Substitutions in a minibinder against human SETD9

The target was human SET domain-containing protein 9 (SETD9).

Target sequence: MPGRLLRGLWQRWRRYKYRFVPWIALNLSHNPRTLRYVPEESKDKVISDEDVLGTLLKVFQALFLNDFNKQSEILSMLPESVKSKYQDLLAVEHQGVKLLENRHQQQSTFKPEEILYKTLGFSVAQATSSLISAGKGVFVTKGLVPKGAVVSMYPGTVYQKYEPIFFQSIGNPFIFRCLDGVLIDGNDKGISKVVYRSCNGRDRLGPLKMSDSTWLTSEIHNPLAVGQYVNNCSNDRAANVCYQEFDVPAVFPIELKQYLPNIAYSYDKQSPLRCVVLVALRDINQGEELFSNYYTIVS

Starting binder sequence: SKVRVTIEGSDPEKVREIVDRAVEIAEELGGEVVIEIRVEGDYYKVYIVVEGLSEEDAKRLAEEIRKIAEELGVKVEVKIKPEK

A model of the two together, with the target as the first chain:
């Protein structure tokens, strides 16, 4: 009896320890880890949250409509308030199936990067960095990025500051630390990839995905979701983008969540989903590589 | 076939090594991987499920995992079940 009581108290203390102590600090103390840490001035947002939301909705809506033939199954399982937004398009799709049987012209959908260009006036993609040892980078492939534009998103699994990020963080250069201690694991390989996919499968509602998992593949559906490959600035390469944190509002359209390149590690829905966008600090010309200002902490 | 792997240990680098290898092999074989990680104090439990493998590939995955576990001294349980 006494040993059982003491064991119960010890386990209760362990739960309190992890609840009241930042798990990342305890985890980091035993093994070398890498964090991307943004400057404190990153609190000073370049654009409003409303402008971020408006841009994401505009892009995600265009991506959704571009692939509308495949979206009708998803819509059929959603409430009428959602389906009514697409009522005319659903009617045309039914007539379009008949017309396709009789048409001589080939119809095609645009690639996601073309939709981005048509929507925002520019496109970005990952490619080999102009920095010799940096591996991949992100480039403006088409058009001109105006100052203040949302250029990219930092993909990955989102951990609240009290949630454990176990051994996923060991030797992982793609962990981004938000100003309040929220972490985003943007690694598209190994355990990080599988954790993201497992969380995506957990949250899935039949054919409806609650996040985008295609950033983990060679054929990404959200062309903004390349931000983990934006390299750090240097003396020779001044920053042309900054990071800006954004919490997804509760009113975010459910049918567009499939394009969010972030998913919460915990199923607990008490906190809004954190996203991080990259915002242009100046006009960025076609062919330029994106560079951000962040610190790397090795502990 | 479905492969269920349970990996346990207190050394996070050794547990990670087996998990990384299991994921790598499963993906090379075309399997769908689901993972759950639990921690009790300084002790890690990792549950891995791999679906969509042939019986031959499932046996290969299991053999590779057990080999690595023996080399590292990490506790592993591997079960193979038919998918039907």
């Amino acid at each position: 009896m006494p040993g059982r009581l003491l064991r119960g108290l010890w386990q209760r203390w362990r739960r309190y320890k992890y609840r009241f102590v930042p798990w990342i600090a305890l985890n980091l103390s035993h093994n070398p880890r890498t964090l991307r840490y943004v400057p404190e001035e990153s609190k000073d947002k370049v654009i409003s949250d409303e402008d971020v939301l408006g841009t994401l909705l505009k892009v995600f809506q265009a991506l959704f409509l571009n692939d509308f033939n495949k979206q009708s199954e998803i819509l059929s399982m959603l409430p009428e308030s959602v389906k009514s937004k697409y009522q005319d398009l659903l009617a045309v799709e039914h007539q379009g199936v008949k017309l396709l049987e009789n048409r001589h012209q080939q119809q095609s959908t645009f690639k996601p990067e073309e939709i981005l260009y048509k929507t925002l006036g520019f496109s970005v993609a990952q490619a080999t960095s102009s920095l010799i040892s940096a591996g991949k980078g992100v480039f403006v492939t088409k058009g001109l990025v105006p100052k203040g534009a949302v250029v990219s998103m930092y993909p990955g699994t989102v951990y609240q500051k009290y949630e454990p990020i176990f051994f996923q963080s060991i030797g992982n250069p793609f962990i981004f630390r938000c100003l309040d201690g929220v972490l985003i694991d943007g690694n598209d390989k190994g355990i990080s990839k599988v954790v993201y996919r497992s969380c995506n499968g957990r949250d899935r509602l039949g054919p409806l995905k609650m996040s985008d998992s295609t950033w983990l593949t060679s054929e990404i559906h959200n062309p903004l979701a390349v931000g983990q490959y934006v390299n750090n600035c240097s003396n020779d390469r001044a920053a042309n983008v900054c990071y800006q944190e954004f919490d997804v509002p509760a009113v975010f359209p459910i049918e567009l969540k499939q394009y969010l390149p972030n998913i919460a590690y915990s199923y607990d829905k008490q906190s809004p989903l954190r996203c991080v966008v990259l915002v242009a600090l100046r006009d960025i010309n076609q062919g330029e590589e994106l560079f951000s200002n962040y610190y790397t902490i090795v502990s | 076939s479905k492969v269920r792997v349970t990996i346990e240990g207190s050394d996070p680098e050794k547990v990670r090594e087996i998990v990384d290898r299991a994921v790598e092999i499963a993906e090379e074989l075309g399997g769908e991987v689901v993972i759950e990680i639990r921690v009790e104090g300084d002790y890690y439990k990792v549950y891995i499920v791999v679906e969509g493998l042939s019986e031959e590939d499932a046996k290969r995955l299991a053999e590779e995992i057990r080999k690595i576990a023996e080399e590292l001294g990490v506790k592993v349980e591997v079960k193979i079940k038919p998918e039907k």

All structures and binding effects described here were inferred by computation, and none was measured.

The first candidate changed binder Arg16 to Met in helix 1, Val34 to Tyr in strand 2 and Gly41 to His in a loop. Its predicted effect was probably negative. Neither it nor the starting design could be placed reliably on the target, so no contacts explained the difference. The starting design remained the current lead.

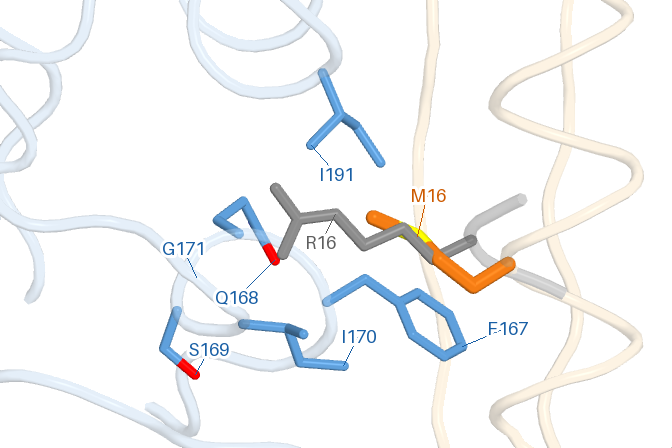
Binder Arg16 to Met, with the old side chain gray, the new one orange, and target residues including Phe167, Ile170 and Ile191 blue. These views use one predicted model apiece and draw its polar contacts as dashes; the description keeps to bonds found in a majority of the models.

The next candidate combined binder Asp20 to Tyr in helix 1 with Val33 to Glu and Ile37 to Phe in strand 2. It scored below the starting design. Its position on the target was again uncertain, which left the result without a structural explanation, and the substitutions were dropped.

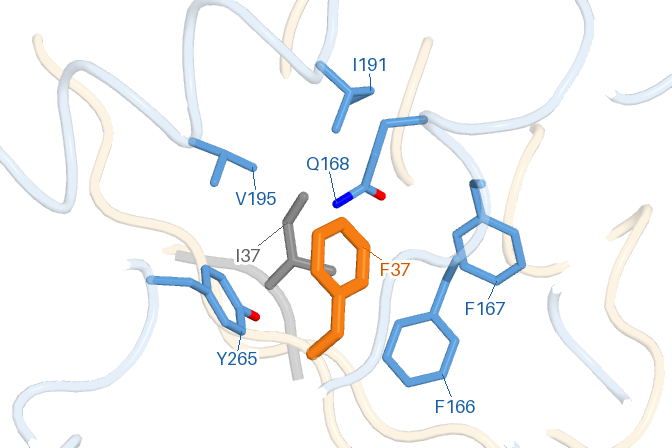
Binder Ile37 to Phe, with target residues including Phe167, Ile191, Val195 and Tyr265.

Five binder substitutions followed: Glu36 to Arg, Arg38 to Glu and Val39 to Tyr in strand 2, and Tyr43 to Lys and Tyr44 to Ile in strand 3. This candidate was predicted to bind far better than the starting design. A well-defined complex appeared, in which Tyr39 lay against target Tyr18 and Pro164, and Ile44 met target Phe167. Glu38 and Lys43 made no lasting contact, and Arg36 sat near target Arg202, a potentially repulsive pairing. Covering the target's aromatic rings with hydrophobic side chains plausibly helped, although no single substitution could be credited. All five were carried forward in the current lead.

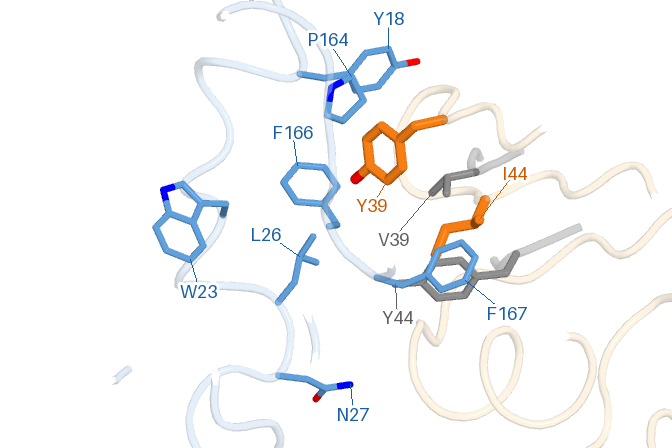
Binder Val39 to Tyr and Tyr44 to Ile, with target residues including Tyr18, Pro164, Phe166 and Phe167.

Binder Ile35 to Ser, in strand 2, was tried alone, and predicted affinity decreased sharply. In the current lead, Ile35 nestled among target Ile191, Val194 and Val195 and made a backbone hydrogen bond to target Ser198. With serine, the binder no longer had a reliable placement. Serine offers the same backbone groups, so the likely cause was its small polar side chain, which could not cover this hydrophobic face of the target helix. Ile35 was retained.

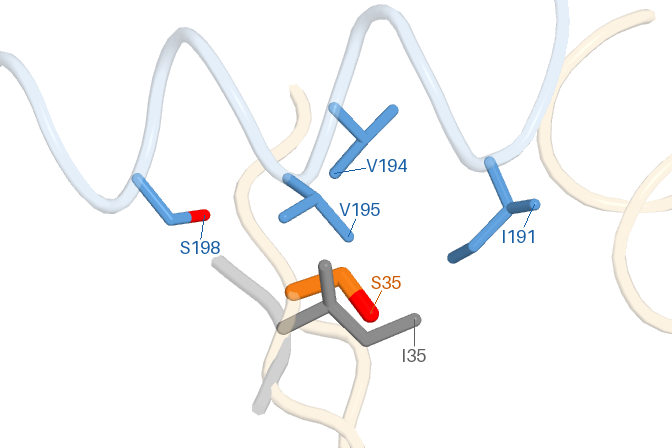
Binder Ile35 to Ser, with target Ile191, Val194, Val195 and Ser198.

Another candidate changed binder Tyr39 to Ile and Glu40 to Thr in strand 2, and Ile44 to Leu in strand 3. It was predicted to bind worse than the current lead. Residue 39 exchanged target Tyr18 and Pro164 for Phe20 and Phe166, while Leu44 kept the contact with target Phe167 and also reached Phe20. Position 40 had no consistent partner either way. The binder shifted, gaining contacts from its Ser10 and Pro12 to target Tyr16 and from Pro12 to target Arg19, but losing the hydrogen bond from its Arg16 to the backbone of target Ile170. The new contacts apparently did not make up for the old ones, and the candidate was set aside.

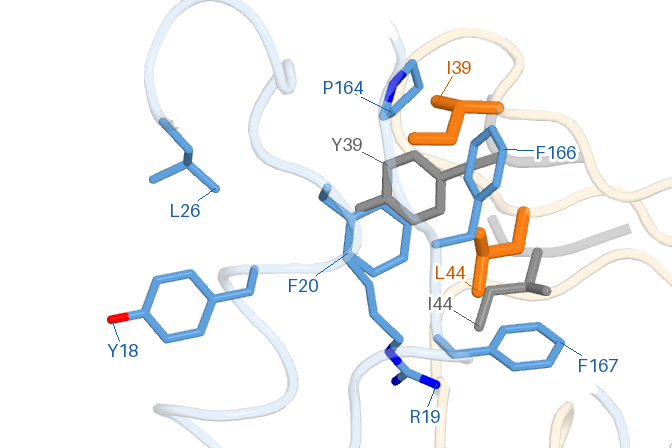
Binder Tyr39 to Ile and Ile44 to Leu, with target residues including Tyr18, Phe20, Phe166 and Phe167.

Binder Val19 to Ile in helix 1, Val34 to Tyr in strand 2 and Ile44 to Trp in strand 3 came next. The predicted effect was positive. Ile19 added target Phe167 to the existing contact with Ile191, and Tyr34 rested against target Ser198, which valine had only grazed. Trp44 spanned target Tyr18, Phe166 and Phe167, where isoleucine had reached only Phe167. The binder moved, bringing its Pro12 onto target Phe167, while its Arg16 lost the hydrogen bond to target Ile170 and its Tyr39 left target Pro164. The broad indole ring seemed well suited to the aromatic cluster, but all three side chains had grown and their contributions could not be separated. This candidate became the current lead.

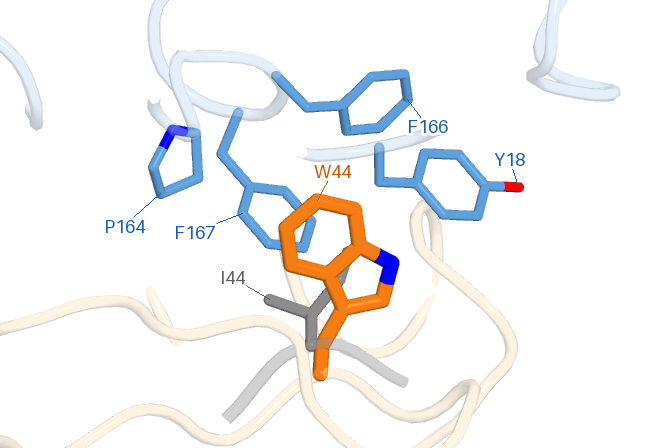
Binder Ile44 to Trp, with target Tyr18, Pro164, Phe166 and Phe167.

With binder Val23 to Ile in helix 1 and Tyr39 to Leu in strand 2, predicted affinity was essentially unchanged. Val23 had only brushed target Val194, whereas Ile23 engaged both Ile191 and Val194. Leu39 kept the contact with target Tyr18 and added Phe166. Among other rearrangements, binder Glu32 formed a salt bridge with target Arg197, and binder Arg36 lost its hydrogen bond to the backbone of target Tyr265. The substitutions may each have been neutral or may have offset one another. Neither was carried forward from this candidate.

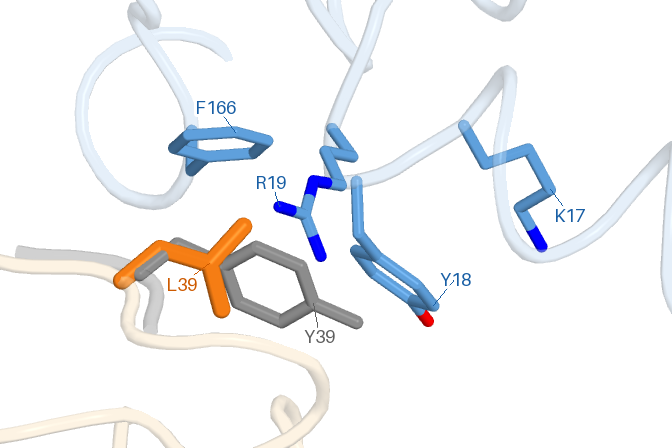
Binder Tyr39 to Leu, with target Lys17, Tyr18, Arg19 and Phe166.

Binder Glu38 to Arg reversed a charge on strand 2, and the predicted effect was probably negative. Neither side chain held a stable contact with the target. Elsewhere, binder Pro12 reached target Phe20, and binder Arg16 regained its hydrogen bond to target Ile170 but also approached target Arg19. Repulsion between those arginines might have contributed, though the link to position 38 was unclear. The current lead stayed as it was.

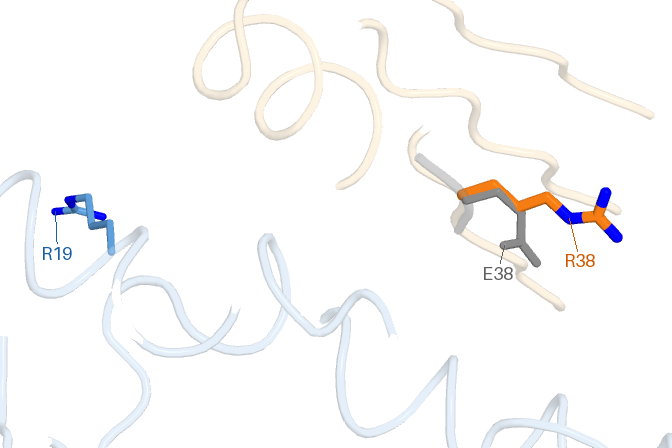
Binder Glu38 to Arg, with target Arg19.

The candidate carrying binder Tyr47 to Lys, in strand 3, scored about level with the current lead. Neither residue engaged the target persistently, which probably explained why so different a side chain was tolerated. Binder Tyr39 picked up target Arg15, and binder Pro12 parted from target Phe166. The substitution was not kept.

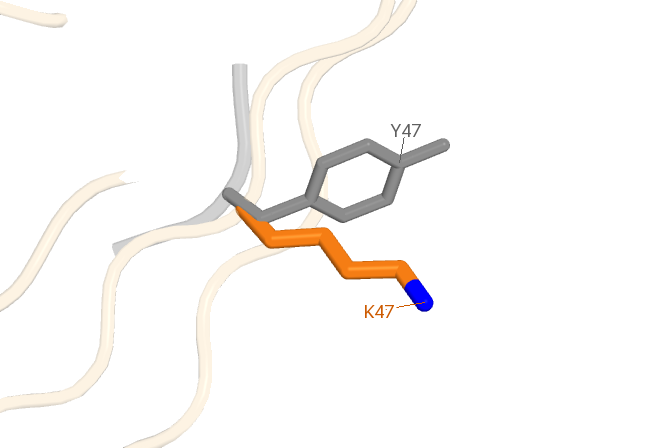
Binder Tyr47 to Lys, with no target residue near enough to be drawn.

Binder Glu13 to Leu in helix 1 was then paired with Arg36 to Ile in strand 2. This candidate scored far below the current lead. Leu13 gained a contact with target Ile170 that glutamate had lacked. Arg36, despite its nearness to target Arg202, had lain against target Tyr265 and hydrogen-bonded to its backbone, whereas Ile36 found no regular partner. The binder shifted, losing the backbone hydrogen bond from its Ile37 to target Tyr265, along with the packing of its Pro12 and Arg16 against target Phe167 and Ile170, respectively. New interactions, including a salt bridge from binder Glu27 to target Lys193, apparently did not compensate. The decline could not be assigned to either substitution, and the pair was rejected.

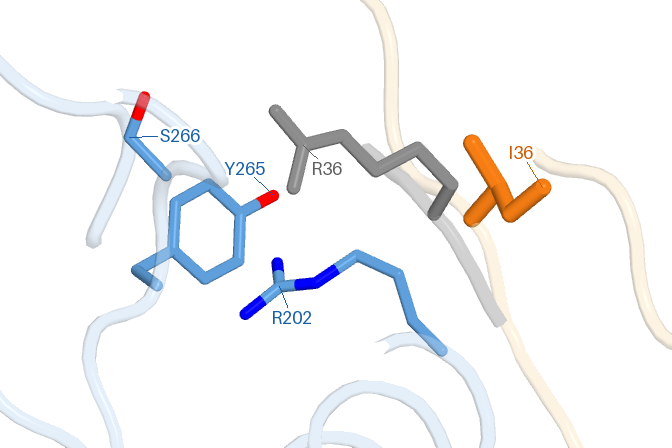
Binder Arg36 to Ile, with target Arg202, Tyr265 and Ser266.

The following candidate changed binder Glu13 to Leu and Val23 to Ile in helix 1, and Arg36 to Met, Glu38 to Arg and Glu40 to Ser in strand 2. Predicted affinity increased. Ile23 again covered target Ile191 and Val194, while Leu13 only skimmed target Ile170. The binder settled differently, and its Arg16 recovered the hydrogen bond to the backbone of target Ile170. Positions 38 and 40 still had no lasting contacts. Met36 had none either, giving up target Tyr265 but also removing the positive charge beside target Arg202.

Losing the Arg36 contacts was therefore tolerable in this setting, as were Leu13 and Arg38. Fuller hydrophobic packing and less repulsion may have helped, but Ile23 and an uncharged residue 36 had each appeared earlier without a gain, so the credit belonged to the combination. It became the current lead.

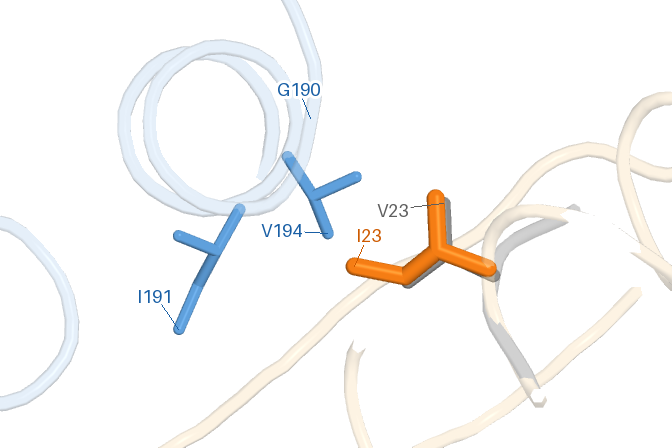
Binder Val23 to Ile, with target Gly190, Ile191 and Val194.

Binder Val15 to Ile in helix 1 and Lys43 to Arg in strand 3 together had a roughly neutral predicted effect. Ile15 leaned on target Phe167 just as valine had, and neither basic residue at position 43 held on to the target. Binder Leu13 gained a contact with target Leu26 without evident benefit, and the current lead was retained.

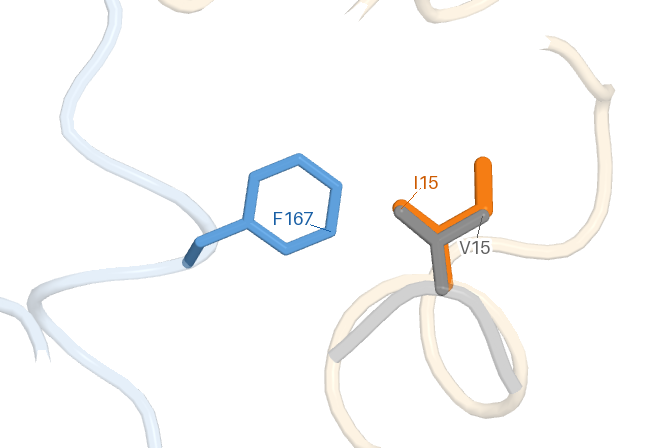
Binder Val15 to Ile, with target Phe167.

Binder Val15 to Ile was also tried by itself and was predicted to bind slightly worse. Residue 15 still met target Phe167, but binder Ile19 lost its contact with that ring. Binder Ile23 reached target Gly190, and binder Tyr39 formed a hydrogen bond to target Tyr18. The extra carbon at position 15 found no new partner, suggesting that valine was already large enough, and Val15 stayed.

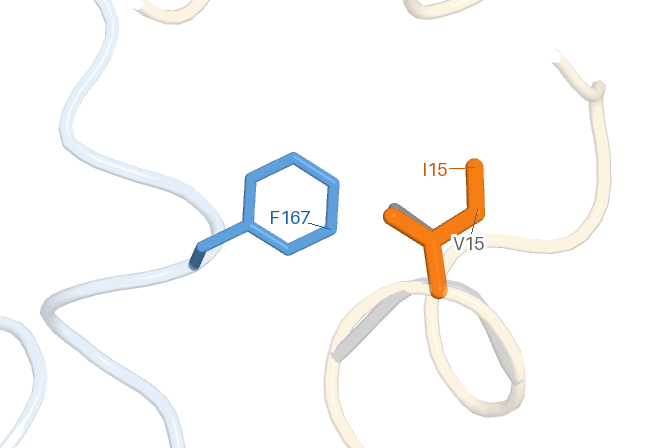
Target Phe167 beside the binder substitution Val15 to Ile.

A further candidate joined binder Val15 to Ile and Lys43 to Arg with Met36 to Ile in strand 2. It was predicted to bind about as well as the current lead. Residue 15 remained against target Phe167, positions 36 and 43 lacked stable contacts before and after, and binder Leu13 gained contacts with target His30, Asn31 and Phe166. Leu13 and Ile36 coexisted here without the large penalty seen earlier, which suggested that their effect depended on the surrounding sequence. The three substitutions were not adopted.

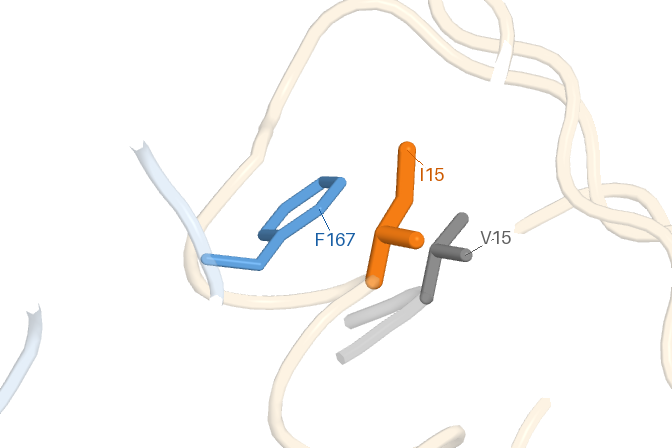
Close-up of binder Val15 to Ile and target Phe167.

The best design overall was the candidate that introduced Met36, and it was predicted to bind far better than the start, with a confidently modelled interface. It differed from the starting binder by Leu13, Ile19, Ile23, Tyr34, Met36, Tyr39, Ser40, Lys43 and Trp44, position 38 having returned to arginine.

Final binder sequence: SKVRVTIEGSDPLKVREIIDRAIEIAEELGGEVYIMIRYSGDKWKVYIVVEGLSEEDAKRLAEEIRKIAEELGVKVEVKIKPEK

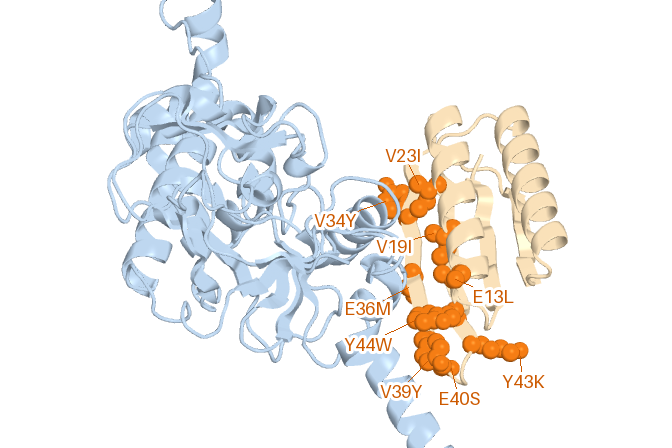
The whole final complex, with the target pale blue, the binder pale orange and side chains that differ from the start shown as orange spheres.

The predictions favored a binder that covered two hydrophobic patches on SETD9. The target's aromatic cluster of Tyr18, Phe166 and Phe167 was met by a large aromatic side chain at binder position 44, supported by Pro12, Val15, Ile19, Ile37 and Tyr39. The target's helical face of Ile191, Val194 and Val195 took branched aliphatic side chains at binder positions 19, 23, 33 and 35, with the clearest evidence for Ile35. Polar contacts completed the modelled interface: binder Arg16 hydrogen-bonded to the backbone of target Phe167 and Ile170, the Ile35 backbone bonded to target Ser198, and target Arg14 made a hydrogen bond with binder Tyr39 and a salt bridge with binder Asp42.

The predictions argued most clearly against a small polar residue at binder position 35. They also disfavored the combination of Ile39, Thr40 and Leu44, and gave no reward for extra bulk at position 15 or for Arg43 or Lys47. Substitutions at positions 13, 36 and 38 fared differently in different combinations, so the most consistent predicted preference was for hydrophobic side chains large enough to engage both patches at once.